User: How can a binder cover exposed hydrophobic side chains while satisfying the charged and polar groups around them? That is the problem at this mostly helical site on the putative ribosomal protein YlxQ from Erysipelotrichales.

The target sequence: MSNFLNTLGLASRARKIVTGETLINKIRSNEVHFVIIATDASDNTKKKLTDKCTSYNVDYIITSNIDELSKAVGKNNRVALGIQDAGFAKNLKEKIGG

The starting 74-residue minibinder: ESYDDLSPDEKNEFFNIFDSLDETIVDDILRELEEDDGPMDVATVITTTLTILKTKYPDAYKTFMEILERKRNQ

This is the structural model for those sequences.
């Protein structure tokens, strides 16, 4: 398991993860500090999310996979996660992006 | 002690230590946090994690707190 997934688990339990249909709206409303997109998300999903992140100046990374991200947050079939807390976002960016 | 007062660097260290814990301990803590029906926030998650460690994994708790206290007092 990648070493950042435990921190994602904490963020989820702190209710600082947005996912699913509301994610793009939260990106647009400046409520998301960082977005993690699964490598095995569809090309359409990746393009839609990366375009929105770029448009609204939200940092993102494409990493991990749907199964690992979903398990970390205690959900199923989560193709992307938005981080709603600056502290978690800072830590995750450092761990993933170096 | 209140972890609401943690600096960004201290919170970073908390998350890094948590990522270094044995996976069995991490899985147990995350499961117990998920079973909490009350409101959750970052401070409550940090405090509850430390309480679970103190109660169920006292040797790991001692090591965890020693590392945190060194960072806080530097």
């Amino acid at each position: 398991m990648s070493n950042f997934l435990n921190t994602l688990g904490l963020a989820s339990r702190a209710r600082k993860i947005v996912t699913g249909e509301t994610l793009i709206n939260k990106i647009r409303s400046n409520e998301v500090h960082f977005v993690i997109i699964a490598t095995d998300a569809s090309d359409n999903t990746k393009k839609k999310l990366t375009d929105k992140c770029t448009s609204y100046n939200v940092d993102y990374i494409i990493t991990s996979n749907i199964d690992e991200l979903s398990k970390a947050v205690g959900k199923n079939n989560r193709v992307a996660l938005g981080i709603q807390d600056a502290g978690f976002a800072k830590n995750l960016k450092e761990k993933i992006g170096g | 002690e209140s972890y609401d007062d943690l600096s960004p660097d201290e919170k970073n260290e908390f998350f890094n230590i948590f990522d270094s814990l044995d996976e069995t301990i991490v899985d147990d803590i995350l499961r117990e946090l998920e079973e909490d029906d009350g409101p959750m926030d970052v401070a409550t998650v940090i405090t509850t994690t430390l309480t679970i460690l103190k109660t169920k994994y006292p040797d790991a708790y001692k090591t965890f707190m020693e590392i945190l206290e060194r960072k806080r007092n530097q």

Advisor: The binder initially sets F15, F18, L30, V42 and V45 against the patch around target L10 and F88, while its N12, N16 and D19 form polar contacts nearby. All structures and binding outcomes here are computed rather than measured.

User: Rank N12S/E23L against the starting design: which binds more strongly?

Advisor: The starting design, by a wide predicted margin, so it remains the parent sequence. In the first helix, S12 keeps asparagine's hydrogen bond to target E94 but loses target N91, as does binder N16. In the second helix, L23 only grazes target N6. Neither substitution can be blamed alone.

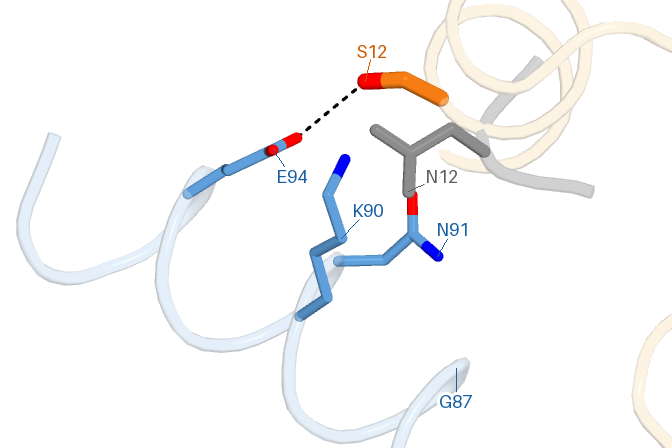
N12S near target G87, K90, N91 and E94, with the old side chain gray, the new orange and target residues blue. Throughout, dashed lines are the polar contacts of just the one model drawn; the text goes by what most predictions agree on, which may be fewer bonds.

User: Does N16S/L30M leave binding unchanged?

Advisor: No, predicted binding falls sharply. In the parent sequence, N16 hydrogen-bonds to target N91 and K95, and second-helix L30 rests on target G9, L10 and R13. The variant cannot be placed reliably, so its contacts offer no explanation.

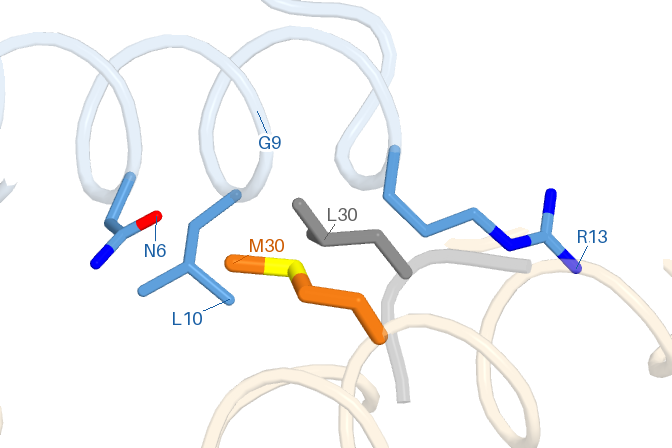
L30M beside target N6, G9, L10 and R13.

User: Is L30F/D36L a stronger or weaker binder?

Advisor: Neither; it is predicted to be on par and is not kept. F30 covers leucine's surface plus target N6 but loses a backbone hydrogen bond to target R13. Loop residue L36 gains one to target R15, perhaps compensating.

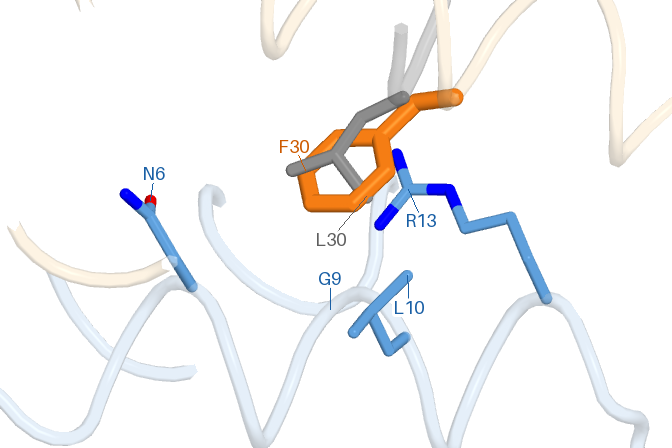
L30F beside target N6, G9, L10 and R13.

User: Does K11L reduce affinity?

Advisor: No, it raises predicted affinity and enters the parent sequence. Neither lysine nor leucine at this first-helix position touches the target consistently, so the contacts leave the gain unexplained.

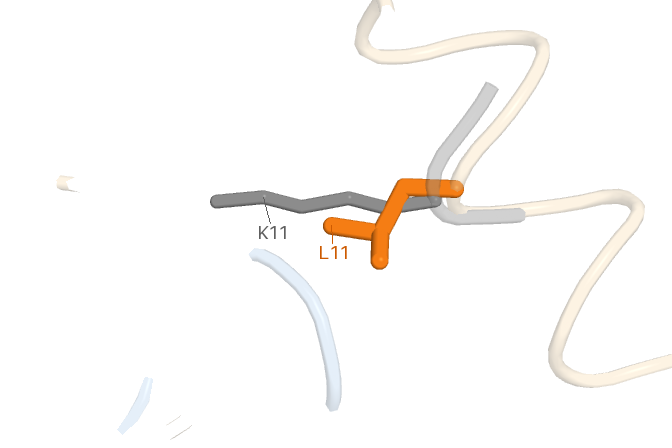
K11L, with no target residue near enough to draw.

User: Does N12S alone favor or disfavor binding?

Advisor: It strongly disfavors modelled binding and is dropped. N12 hydrogen-bonds to target N91 and E94, whereas the shorter serine only brushes N91. This parent sequence seems to depend on the amide's reach.

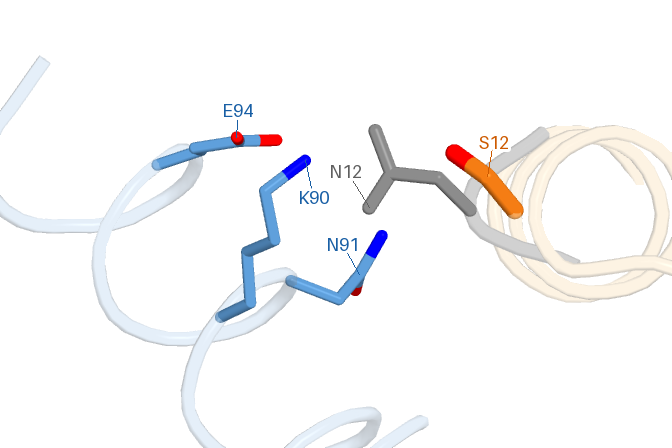
N12S beside target K90, N91 and E94.

User: Should I expect F15L/E23Q to leave binding intact or change it?

Advisor: Expect a change for the better; both are carried forward. L15 retains phenylalanine's contacts with target T7, F88 and N91, though not L10 or K95, and Q23 adds a hydrogen bond to target N6. Binder D19 loses its bonds to target T7, but the first helix's beginning engages: P8 meets target A86, L11 meets target G87, and D9 forms a salt bridge with target K90. The smaller leucine may let the helix settle differently, although this round does not isolate it.

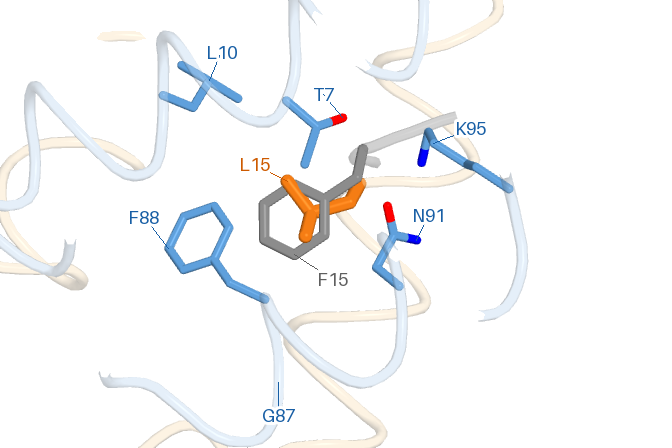
F15L among target T7, L10, G87, F88, N91 and K95.

User: Which binds more strongly, F18R or the parent sequence?

Advisor: The parent sequence is predicted to be far stronger. First-helix F18 lies against target L10. Arginine instead hydrogen-bonds to target T7 and approaches target K95, probably trading hydrophobic contact for repulsion between positive charges.

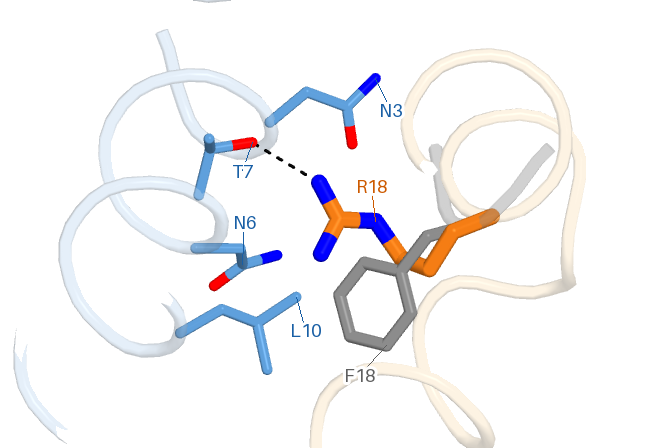
F18R near target N3, N6, T7 and L10.

User: Does N12S leave binding unchanged in the current parent sequence?

Advisor: Yes, predicted binding is about the same, and N12 stays. Serine loses the bond to target E94 but still lies against target K90 and hydrogen-bonds to target N91. The helix's added contacts may now hold the shorter residue in place.

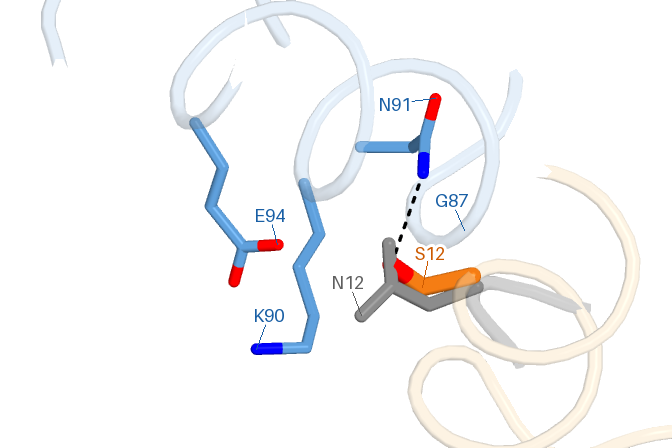
N12S beside target G87, K90, N91 and E94.

User: Is V26Q/D36I stronger or weaker?

Advisor: Stronger in the predictions, and it becomes the parent sequence. Second-helix V26 simply touches target N6, whereas glutamine's longer, polar side chain hydrogen-bonds to target N3 and N6. In the loop, I36 and G38 gain backbone hydrogen bonds to target R13. Binder Q23 switches from target N6 to S2. Either substitution could supply the benefit.

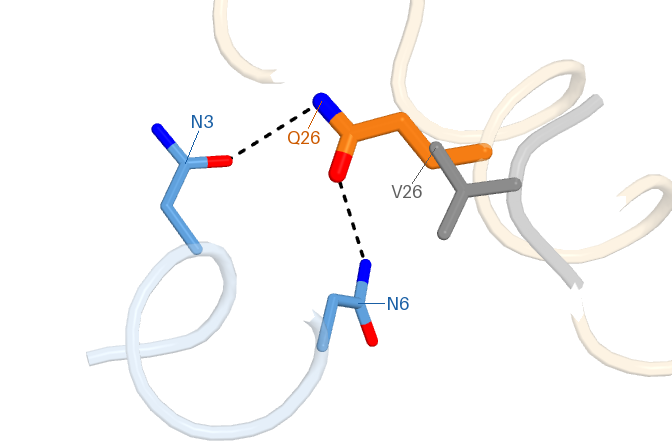
V26Q beside target N3 and N6.

User: Does N12S/N16S reduce affinity?

Advisor: No, predicted affinity holds, though the pair is not adopted. S12 keeps its bond to target E94 and its backbone bond to target N91, and S16 bonds to N91 as asparagine does. Small hydroxyl groups apparently suffice here.

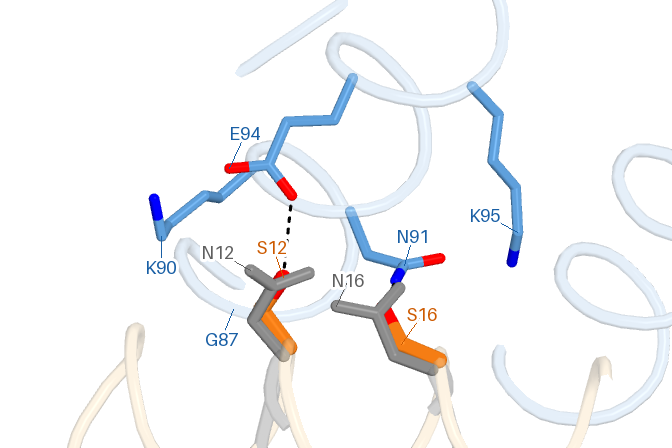
N12S/N16S near target G87, K90, N91, E94 and K95.

User: Comment on whether E34D/G38E favors binding.

Advisor: It is predicted neither to help nor to hurt, so the parent sequence stands. Either acid at second-helix position 34 only skims target R13. Position 38 bonds to that arginine through the backbone, which glutamate also provides.

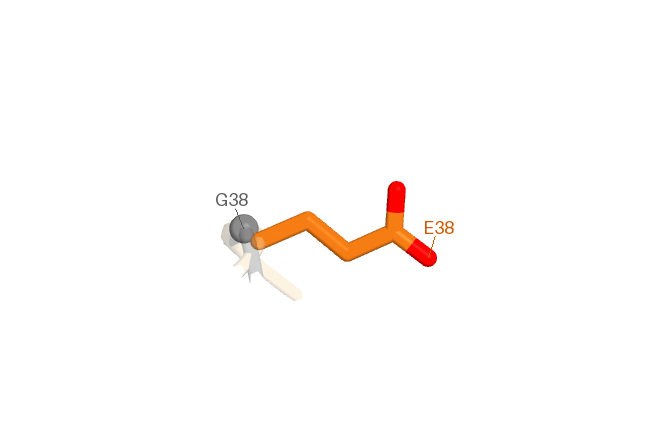
G38E, with no target residue near enough to draw.

User: Should I expect L11G/G38E to change binding?

Advisor: Yes, expect it to become much worse. L11 now sits against target G87 and F88, and glycine loses both. E38 keeps its backbone bond and is tolerated in the previous round, which points to L11G. Glycine may also loosen the helix.

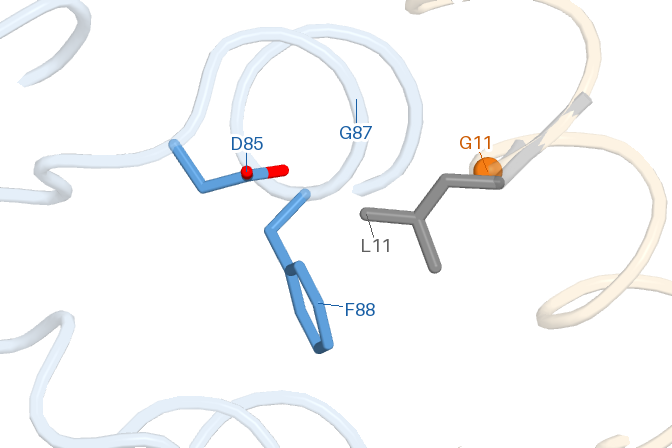
L11G near target D85, G87 and F88.

User: Rank D27N/L30F against the parent sequence.

Advisor: The parent sequence binds more strongly in the predictions. N27 loses aspartate's faint contact with target N6, while F30 covers target N6, G9 and L10 as leucine does. Binder Q23, Q26 and L33 each lose a contact, so the ring may disturb the second helix here, although the earlier L30F pairing is neutral.

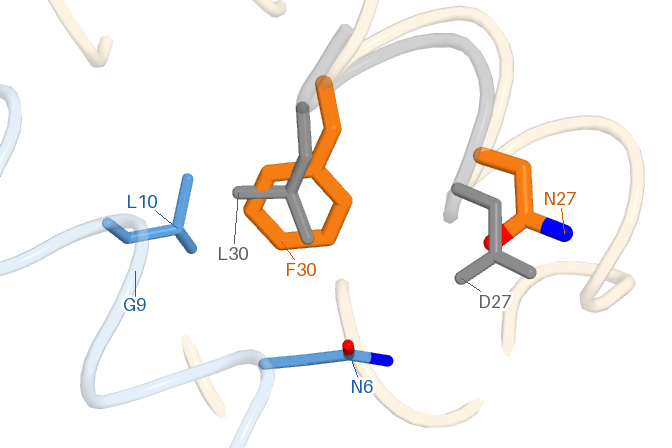
D27N/L30F beside target N6, G9 and L10.

User: Does N12L/L33R leave binding unchanged?

Advisor: No, modelled binding drops steeply and the binder shifts. L12 abandons asparagine's hydrogen bonds for contact with target G87 and F88. In the second helix, L33 lies against target R13, whereas R33 bonds to target N6. The first helix also loses its salt bridge to target K90. Lost polar bonds and charge repulsion could both contribute.

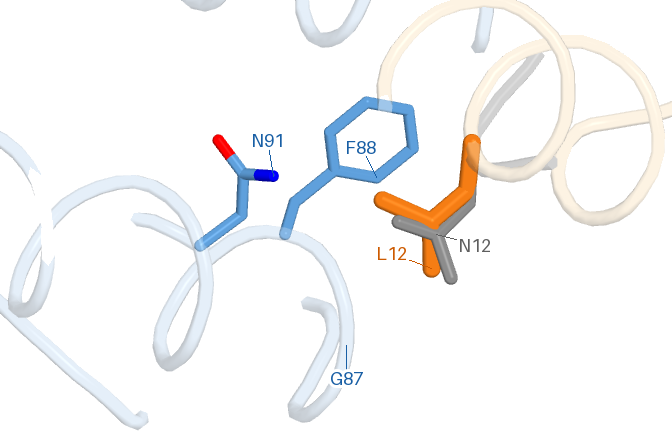
N12L near target G87, F88 and N91, with the old binder overlaid on the new pose.

User: Is L11H/L15V a stronger or weaker binder?

Advisor: Much weaker, as computed. H11 exchanges leucine's packing against target G87 and F88 for a hydrogen bond to target D85, apparently a poor trade. V15 keeps the same partners, but valine is shorter and less suited to helices, so it may share responsibility.

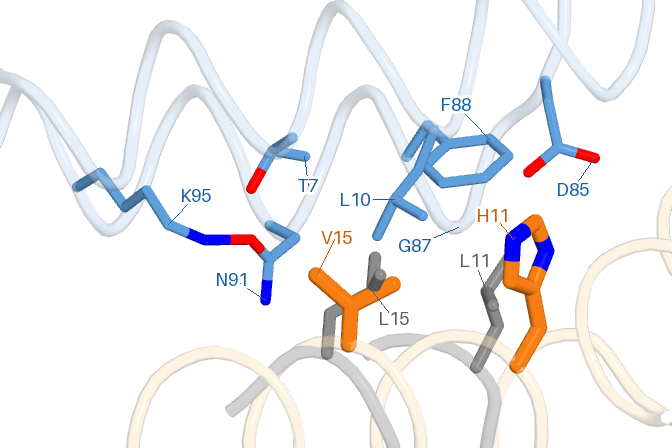
L11H/L15V among target T7, L10, D85, G87, F88, N91 and K95.

User: Does L11P/E34I reduce affinity?

Advisor: Yes, predicted affinity declines. P11 still meets target G87 and F88, and I34, like glutamate, hardly reaches target R13. Binder N12 loses its backbone bond to target N91, possibly because the neighboring proline distorts the helix.

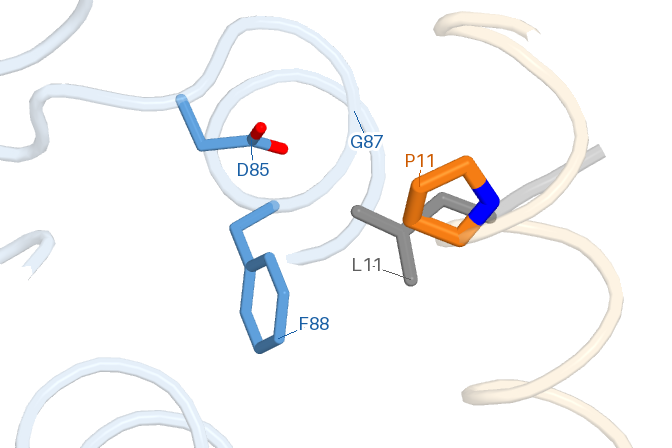
L11P near target D85, G87 and F88.

User: Does G38S favor or disfavor binding?

Advisor: Neither, by prediction, so glycine stays. The backbone bond to target R13 persists, again suggesting that this side chain matters little.

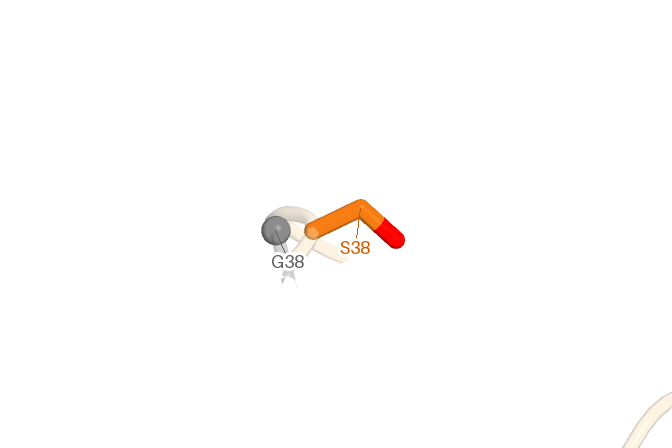
G38S, with no target residue near enough to draw.

User: Should I expect Q26Y/P39Y to leave binding intact?

Advisor: No, expect it to weaken. Y26 leans on target N6 and L10 without glutamine's hydrogen bonds, and binder F18 loses target L10, perhaps displaced by the ring. Loop position 39 touches target R15 as either proline or tyrosine, making Q26Y the likelier cause.

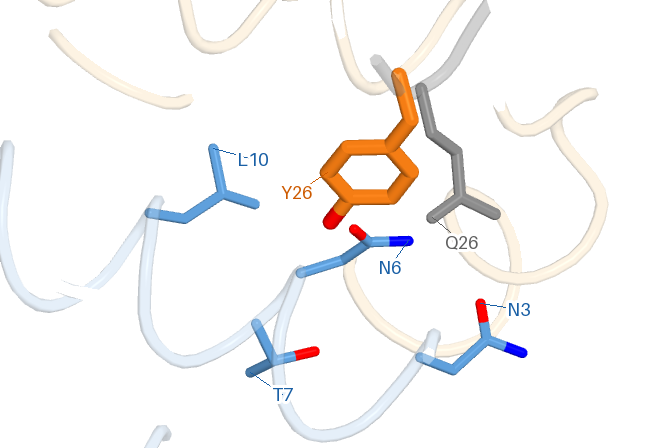
Q26Y near target N3, N6, T7 and L10.

User: Which binds more strongly, N12S/G38E or the parent sequence?

Advisor: Neither; they are predicted to be equivalent, and the parent sequence stays. S12 reproduces asparagine's contacts with target K90, N91 and E94, while E38 preserves the backbone bond to target R13.

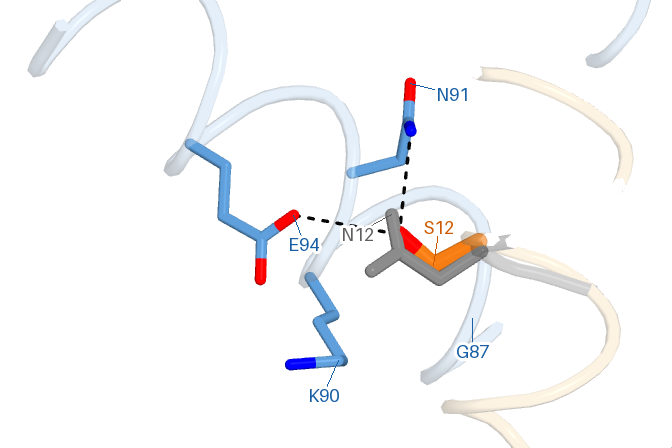
N12S beside target G87, K90, N91 and E94.

User: Which design is best overall, and what does this target want?

Advisor: The best carries K11L/F15L/E23Q/V26Q/D36I and is predicted to bind far better than the start, with a confidently modelled interface.

Its sequence: ESYDDLSPDELNEFLNIFDSLDQTIQDDILRELEEIDGPMDVATVITTTLTILKTKYPDAYKTFMEILERKRNQ

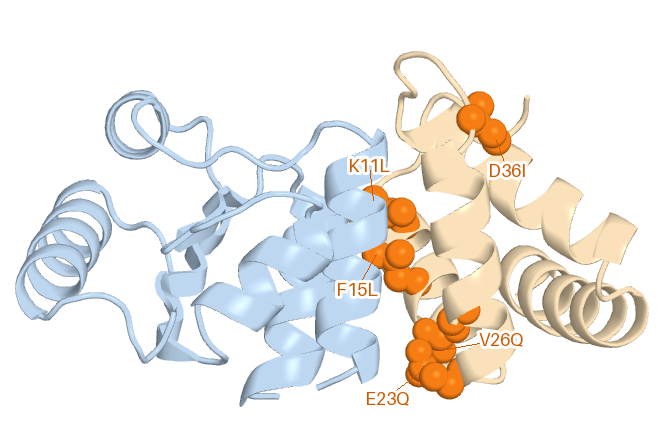
The final complex, with the target pale blue, the binder pale orange and side chains that differ from the start as orange spheres.

The predictions favor a hydrophobic center: binder L11 and L15 against target F88, and binder F18 and L30 against target L10, flanked by binder L33 and V45 on target R13.

At the edges they favor polar partners. Binder Q23 and Q26 serve target S2, N3 and N6; binder N12 and N16 bond to target N91; and binder D9 and D19 pair with target K90 and K95. Serine at position 12 is tolerated only once the first helix has its additional contacts. The loop holds target R13 through backbone bonds, and position 38 accepts glycine, serine or glutamate.

The predictions argue against arginine at binder position 18. With less certainty, because these come in pairs, they also discourage glycine, histidine or proline at 11, leucine at 12, tyrosine at 26 and arginine at 33.